The starting design was a 91-residue minibinder that laid its strands and a loop against flavodoxin.

Target sequence: MAKVLIAYYSRKGQNYWNGSIKNLAKGNTEVVAEMIQKAVGGDLFEIETVKEYPVDYTECTEVAKEELRAKARPELKAYPESMDEYDVIFLGYPCWWGTMPMGVYTFLEHFNFSGKKIVPFCTHEGSRMGGSVNQIKKTAPGAVVPEGLPVHGAEAAEAEDEVAAWAKKSLSAEAGEAGFIKRTLHLG

Starting binder sequence: MTKKEKATELLEELEEKYDNLYVFIFEGEEEDIPDEFLIGFFGNPEAELFPIKYEVSKKGETKIESALDEEKSSKEVKKLYKKVTSLLESI

Predicted complex (target, then binder):
């Protein structure tokens, strides 16, 4: 049996969507998580904070900014009973201010991921992965963390084939190429 | 001063001078994890591309990743983007 966890934080309700606010019955990260499960199986686990973010989108963005600057660790409603049985964790989140929401940090700090593979997927409306992969490496020392997959949130519902192919490749390859190609300058 | 210290001073001065410049600093706590400076101009957490990502390794090696959408950026943003990039390259 594949030992796969698909852990994700997702915001439903008011979200940024192609330049405006749209009220989503299901958050974009949840949509992608379900596509991953359909493609490769595994257990779904939704990361939920005890304190809800504001319903108003703008207020939510300010709370998120404050949490990031304070290095907050919001309390979570629940955790998986154990991480020991999982070898691969797909970790999903929206990109907030260049990183993952602070509740995802709370989740990562709760377990020891040494020797496990954490495969990120990040929903966004232009920010792509930001610095989130490096933050996962820092927060879950000893894990193998590939580059992951950025998924444009407004296009998530139409991304099934891409997500499925990426998820399958991520299980079979230690060094799968699943990122956006970025322009890079070395200055050192 | 180290490259990290120079970048910090530069970016704090720029953030103070320009209302539309946002800087977040993520420090690497391991020898093989660089310090990251994310510089953005748009102010939306899901759409903010942070067109400039400046990395400084513990050995002082630097890397700039940049991805400004020039077609969707104002003249003022394009000018500031080039200014910030140039200044980071010079430290």
């Amino acid at each position: 049996m594949a030992k796969v966890l698909i852990a994700y934080y997702s915001r439903k309700g008011q979200n940024y969507w192609n330049g405006s606010i749209k009220n989503l019955a299901k958050g974009n990260t949840e949509v992608v998580a379900e596509m991953i499960q359909k493609a490769v199986g595994g257990d779904l686990f939704e990361i939920e904070t005890v304190k809800e973010y504001p319903v108003d989108y703008t207020e939510c963005t300010e709370v998120a900014k404050e949490e990031l600057r304070a290095k907050a660790r919001p309390e979570l409603k629940a955790y998986p009973e154990s991480m020991d049985e999982y070898d691969v964790i797909f970790l999903g989140y929206p990109c907030w201010w260049g990183t993952m929401p602070m509740g995802v940090y709370t989740f990562l700090e709760h377990f020891n991921f040494s020797g496990k593979k954490i495969v990120p997927f990040c929903t966004h409306e232009g920010s792509r992965m930001g610095g989130s992969v490096n933050q996962i490496k820092k927060t879950a020392p000893g894990a193998v963390v590939p580059e992951g997959l950025p998924v444009h949130g407004a296009e998530a519902a139409e991304a099934e084939d891409e997500v499925a192919a990426w998820a399958k490749k991520s299980l079979s390859a230690e060094a799968g190429e699943a990122g956006f190609i970025k322009r890079t300058l070395h200055l050192g | 001063m180290t490259k990290k210290e120079k970048a910090t001073e530069l970016l704090e001065e720029l953030e103070e001078k320009y209302d539309n410049l946002y800087v977040f600093i993520f420090e690497g706590e391991e020898e093989d994890i660089p310090d990251e400076f994310l510089i953005g101009f748009f102010g939306n957490p899901e759409a903010e591309l942070f067109p400039i990502k400046y990395e400084v390794s513990k050995k002082g090696e630097t890397k700039i990743e940049s991805a400004l959408d020039e077609e969707k950026s104002s003249k003022e943003v394009k000018k500031l983007y080039k200014k910030v990039t140039s200044l980071l390259e010079s430290i």

Binder F24 rested against target K65, L68, R69 and W97, while binder F26 reached target L68, T99 and Q135. In the binder's loop, P45 made a backbone hydrogen bond with target W97, and E46 bonded to target Y16, Y57 and the E125–S127 stretch. All structures and outcomes described here were computed, and none was measured in an experiment.

The first variant was P45M/E46D/D69N. Binder P45 had lain against target T61, W96 and W97, E46 had made the hydrogen bonds just described, and D69 had no lasting contact. This variant was expected to be a stronger binder and became the incumbent, the design on which further changes were made. M45 kept proline's contacts and added target Y57, while D46 retained several of glutamate's bonds. The pose shifted, bringing binder D19 and N20 to target K65. Methionine's longer reach may have helped, although no change was tested alone.

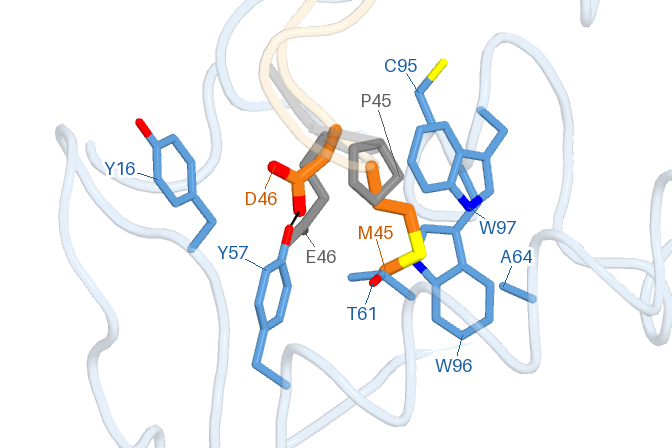
P45M and E46D near target Y57, T61, W96 and W97, with old side chains gray, new ones orange and target residues blue. Dashes in these pictures mark polar contacts in a single prediction; the text goes by what most predictions agree on, which may be fewer bonds.

L38D/K53I replaced a leucine resting on target G131 and a lysine with no stable partner. The result was expected to be a much weaker binder than the incumbent. It could not be placed reliably on the target, perhaps because burying aspartate's charge against a glycine is costly.

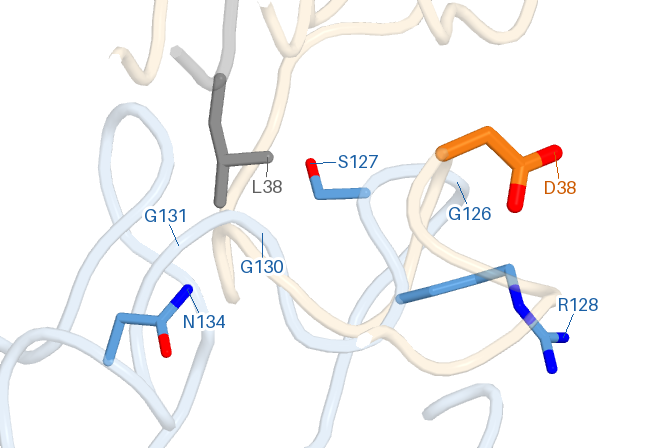
L38D overlaid on the incumbent's pose, near target G130, G131 and N134.

In F26L/N44H/M45L, the phenylalanine had touched target G131, N134 and Q135, the asparagine had bonded to target Y16 and Y57, and the methionine had lain by target W96 and W97. A much weaker binder was expected. In a shifted pose, L26 kept only target Q135, and H44 and L45 merely grazed the surface around target Y16. The loop had probably lost its anchorage.

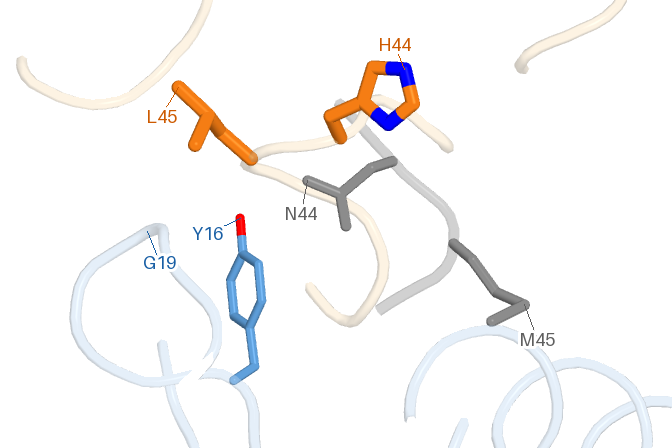
M45L and N44H near target Y16 and G19, with the incumbent overlaid on the new pose.

Y22F/F26N changed a tyrosine that brushed target W97 and the phenylalanine lying on target G131, N134 and Q135. This variant was expected to be a much stronger binder, and it became the incumbent. F22 settled against target K65, L68, R69 and W97, and N26 hydrogen-bonded to target N134. Losing the hydroxyl plausibly suited a patch lined by leucine, tryptophan and the hydrocarbon stems of basic residues, while the amide suited a polar neighbour. Either change, or both, could account for the gain.

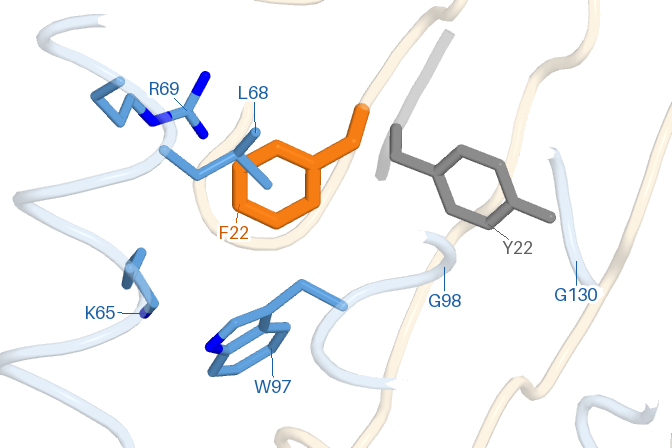
Y22F among target K65, L68, R69 and W97.

E15L/F24L altered a helix residue that had a backbone hydrogen bond with target R69, and a ring that by then covered target G98, T99 and Q135. The pair was expected to make a much weaker binder, and no dependable pose emerged. A flat ring may cover the exposed backbone at a glycine better than branched leucine does.

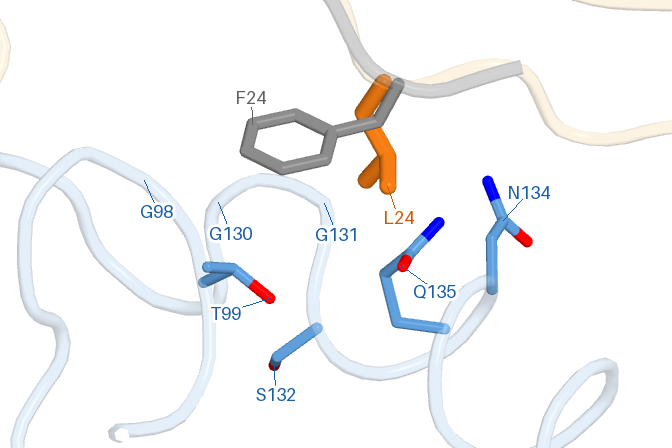
F24L overlaid on the incumbent's pose, near target G98, T99 and Q135.

Next came L38S/F42L/D46F. Binder L38 had skimmed target G130, G131 and N134, F42 had pressed on target W97 and G98, and D46 had bonded to target Y57 while touching Y16 and E125. The expectation was a much weaker binder. Its placement was uncertain, possibly reflecting the loss of both aromatic packing and a polar anchor.

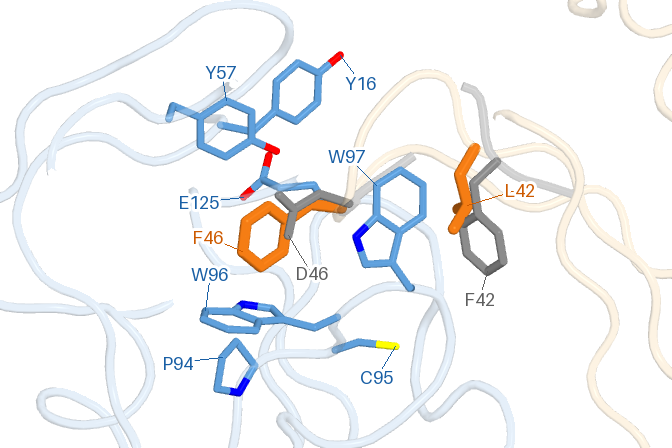
D46F and F42L with target Y16, Y57, W97 and E125.

L21E/F42T exchanged a leucine at the fringe of target R69 and the ring on target W97 and G98. It was expected to be a much weaker binder. The binder moved, with E21 finding no regular partner and T42 only brushing target W97. Threonine was probably too small to replace the ring.

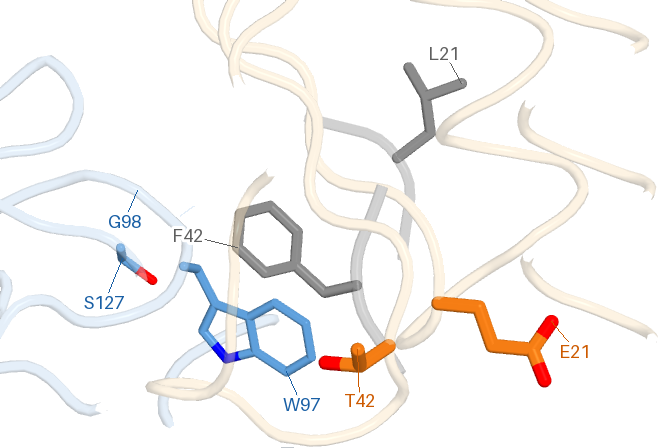
F42T and L21E with target W97, G98 and S127.

In N20E/F22W/E36Q, binder N20 had bonded to target K65 and touched W97, F22 had occupied the patch around target L68, and E36 had grazed target N134. This combination was expected to be a much weaker binder. W22 still met target L68 and W97, but E20 and Q36 made no lasting contact, and binder D19 lost its salt bridge to target K65. The bulkier indole may have pushed the binder out of position.

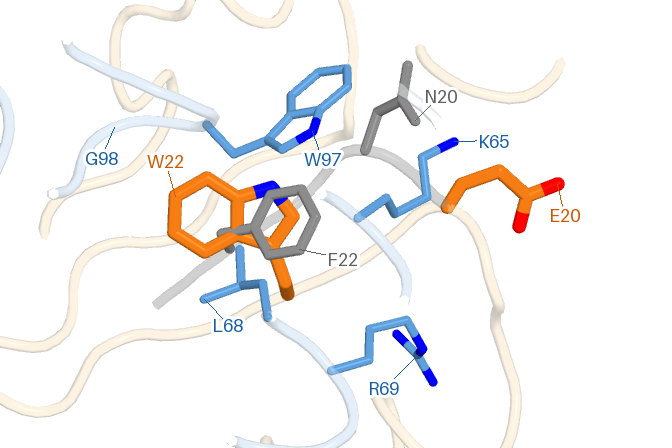
F22W and N20E beside target K65, L68, R69 and W97.

D19S/D46G replaced two aspartates, the first paired with target K65 and the second bonded to target Y57. A much weaker binder was expected here. In the altered pose, S19 made a backbone hydrogen bond with target R69, G46 disengaged, and binder N44 lost its bond to target Y57. The carboxylates had likely helped to hold separate parts of the interface.

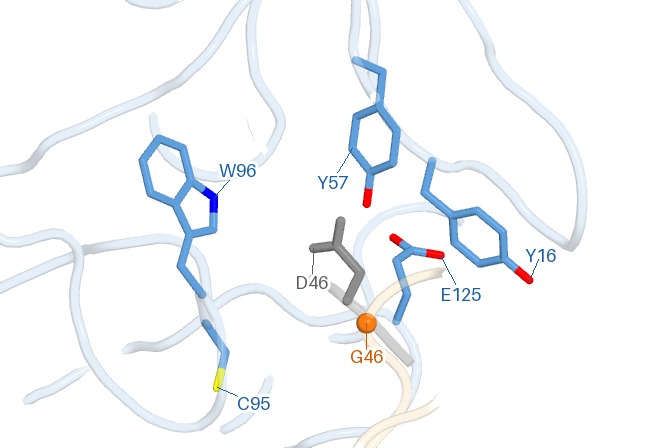
D46G near target Y16, Y57 and E125.

D19E/E36Q/A47L changed the salt-bridge partner of target K65 and residues lightly touching target N134 and Y16, respectively. The variant was expected to be a much weaker binder. L47 gained packing against target Y16 and E125, but the pose moved, E19 only grazed target R69, and binder N20 lost its contacts. The added packing apparently did not make up for that disruption.

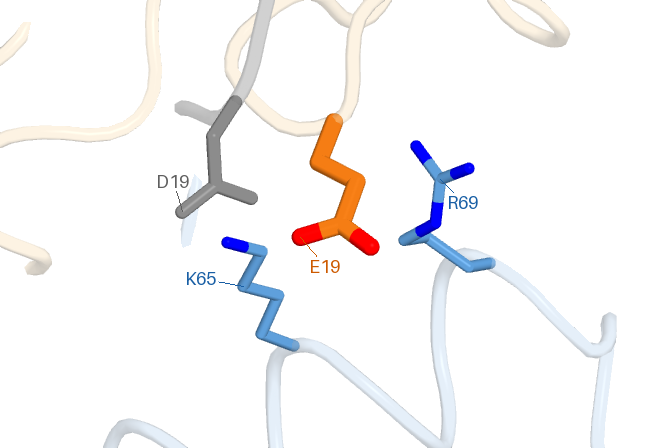
D19E beside target K65 and R69.

With D19K/L21E, the residues replaced had paired with target K65 and skimmed target R69. The design was expected to be a much weaker binder and had no trustworthy pose. Placing a lysine opposite target K65 presumably turned attraction into repulsion.

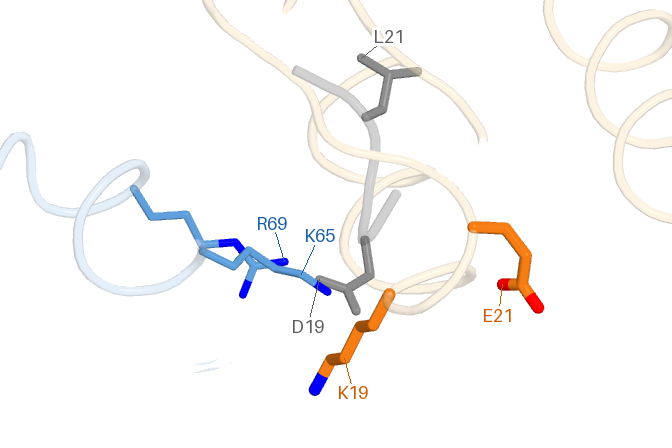
D19K and L21E with target K65 and R69.

N20Q/F42H/E48T involved the amide bonded to target K65, the ring on target W97 and G98, and a glutamate against target S127. These changes were expected to give a much weaker binder. T48 made a backbone hydrogen bond with target S127, but neither Q20 nor H42 held a contact. Glutamine may have been too long, and histidine too polar, for their sites.

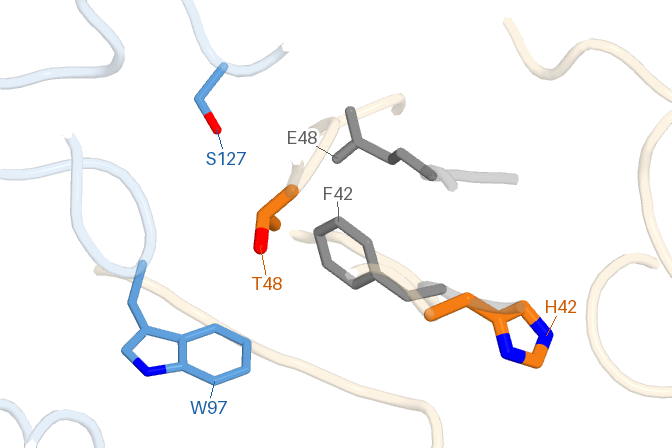
F42H and E48T near target W97 and S127, with the incumbent overlaid on the new pose.

F42V/M45Y changed two neighbours of target W97, of which the methionine also touched target T61 and W96. The expectation was a much weaker binder, for which no clear placement was found. Valine may have left a gap, while rigid tyrosine may not have fitted where flexible methionine did.

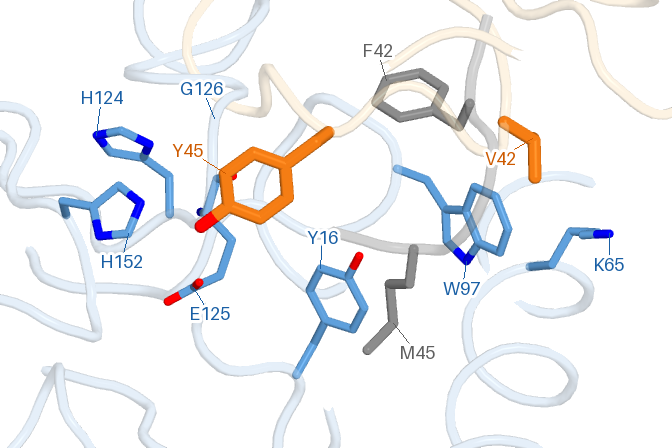
M45Y and F42V overlaid on the incumbent's pose, with target Y16, W97 and E125.

In D19E/N20D/I25M, the first two residues had engaged target K65, and the isoleucine had just reached target K138. This variant was expected to be a weaker binder. Both E19 and D20 formed salt bridges with target K65, and M25 made a backbone hydrogen bond with target K138. However, E19 also approached target E62, and binder Y18 lost its bond to target R69. Repulsion between the glutamates may have helped to outweigh the gains.

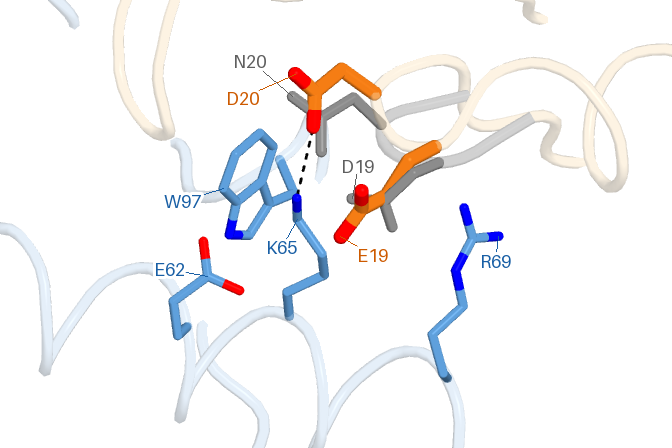
D19E and N20D near target E62, K65, R69 and W97.

F24A/D46H/A47K replaced the ring over target G98, T99 and Q135, the aspartate bonded to target Y57, and an alanine grazing target Y16. It was expected to be a much weaker binder, and its pose was unresolved. As with F24L, losing the ring was a plausible cause, though the accompanying changes could also have mattered.

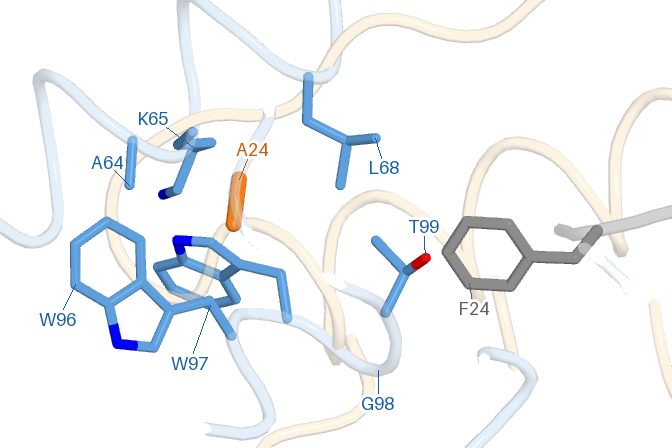
F24A overlaid on the incumbent's pose, with target L68, W97, G98 and T99.

N26E/M45P altered the amide bonded to target N134 and the methionine whose backbone paired with target W97. A much weaker binder was expected, with no reliable pose to explain why. Proline had made that same backbone bond in the starting design, so lost side-chain packing or the new charge at binder position 26 seemed likelier causes.

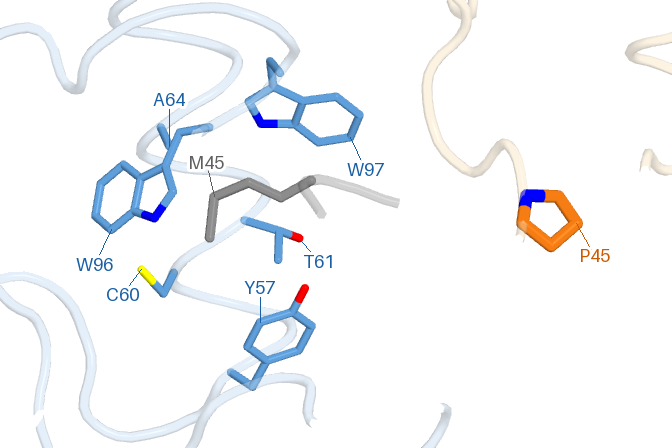
M45P overlaid on the incumbent's pose, near target Y57, T61, W96 and W97.

The best design overall carried Y22F/F26N/P45M/E46D/D69N and was expected to be a much stronger binder than the starting design, with a confidently predicted interface.

Final binder sequence: MTKKEKATELLEELEEKYDNLFVFINEGEEEDIPDEFLIGFFGNMDAELFPIKYEVSKKGETKIESALNEEKSSKEVKKLYKKVTSLLESI

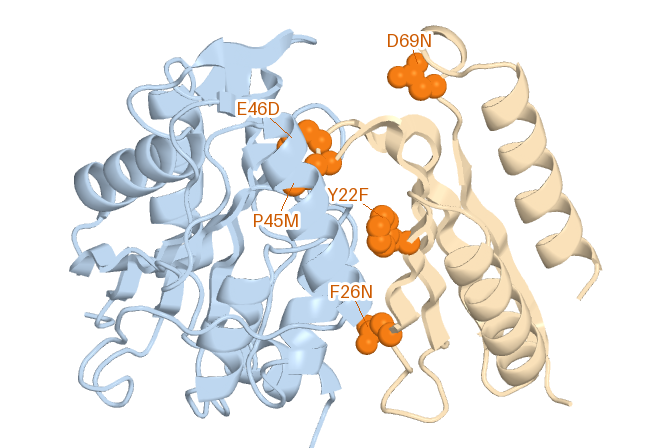
The final complex, with the target pale blue, the binder pale orange and side chains that differ from the start as orange spheres.

Taken together, the predictions favored a nonpolar core around target W97: phenylalanine at binder position 22 against target L68 and its neighbours, phenylalanines at 24 and 42 around target G98, and flexible methionine at 45 beside target T61 and W96. Around that core they favored short polar side chains, with binder D19 and N20 facing target K65, N26 facing target N134, and N44 and D46 facing target Y57. Because the changes came in groups, each preference remained an inference. The predictions went against variants that shrank or enlarged the core rings, lengthened the partners of target K65, placed a positive charge opposite it, put acids at binder positions 21 or 38, or removed the carboxylate at binder position 46.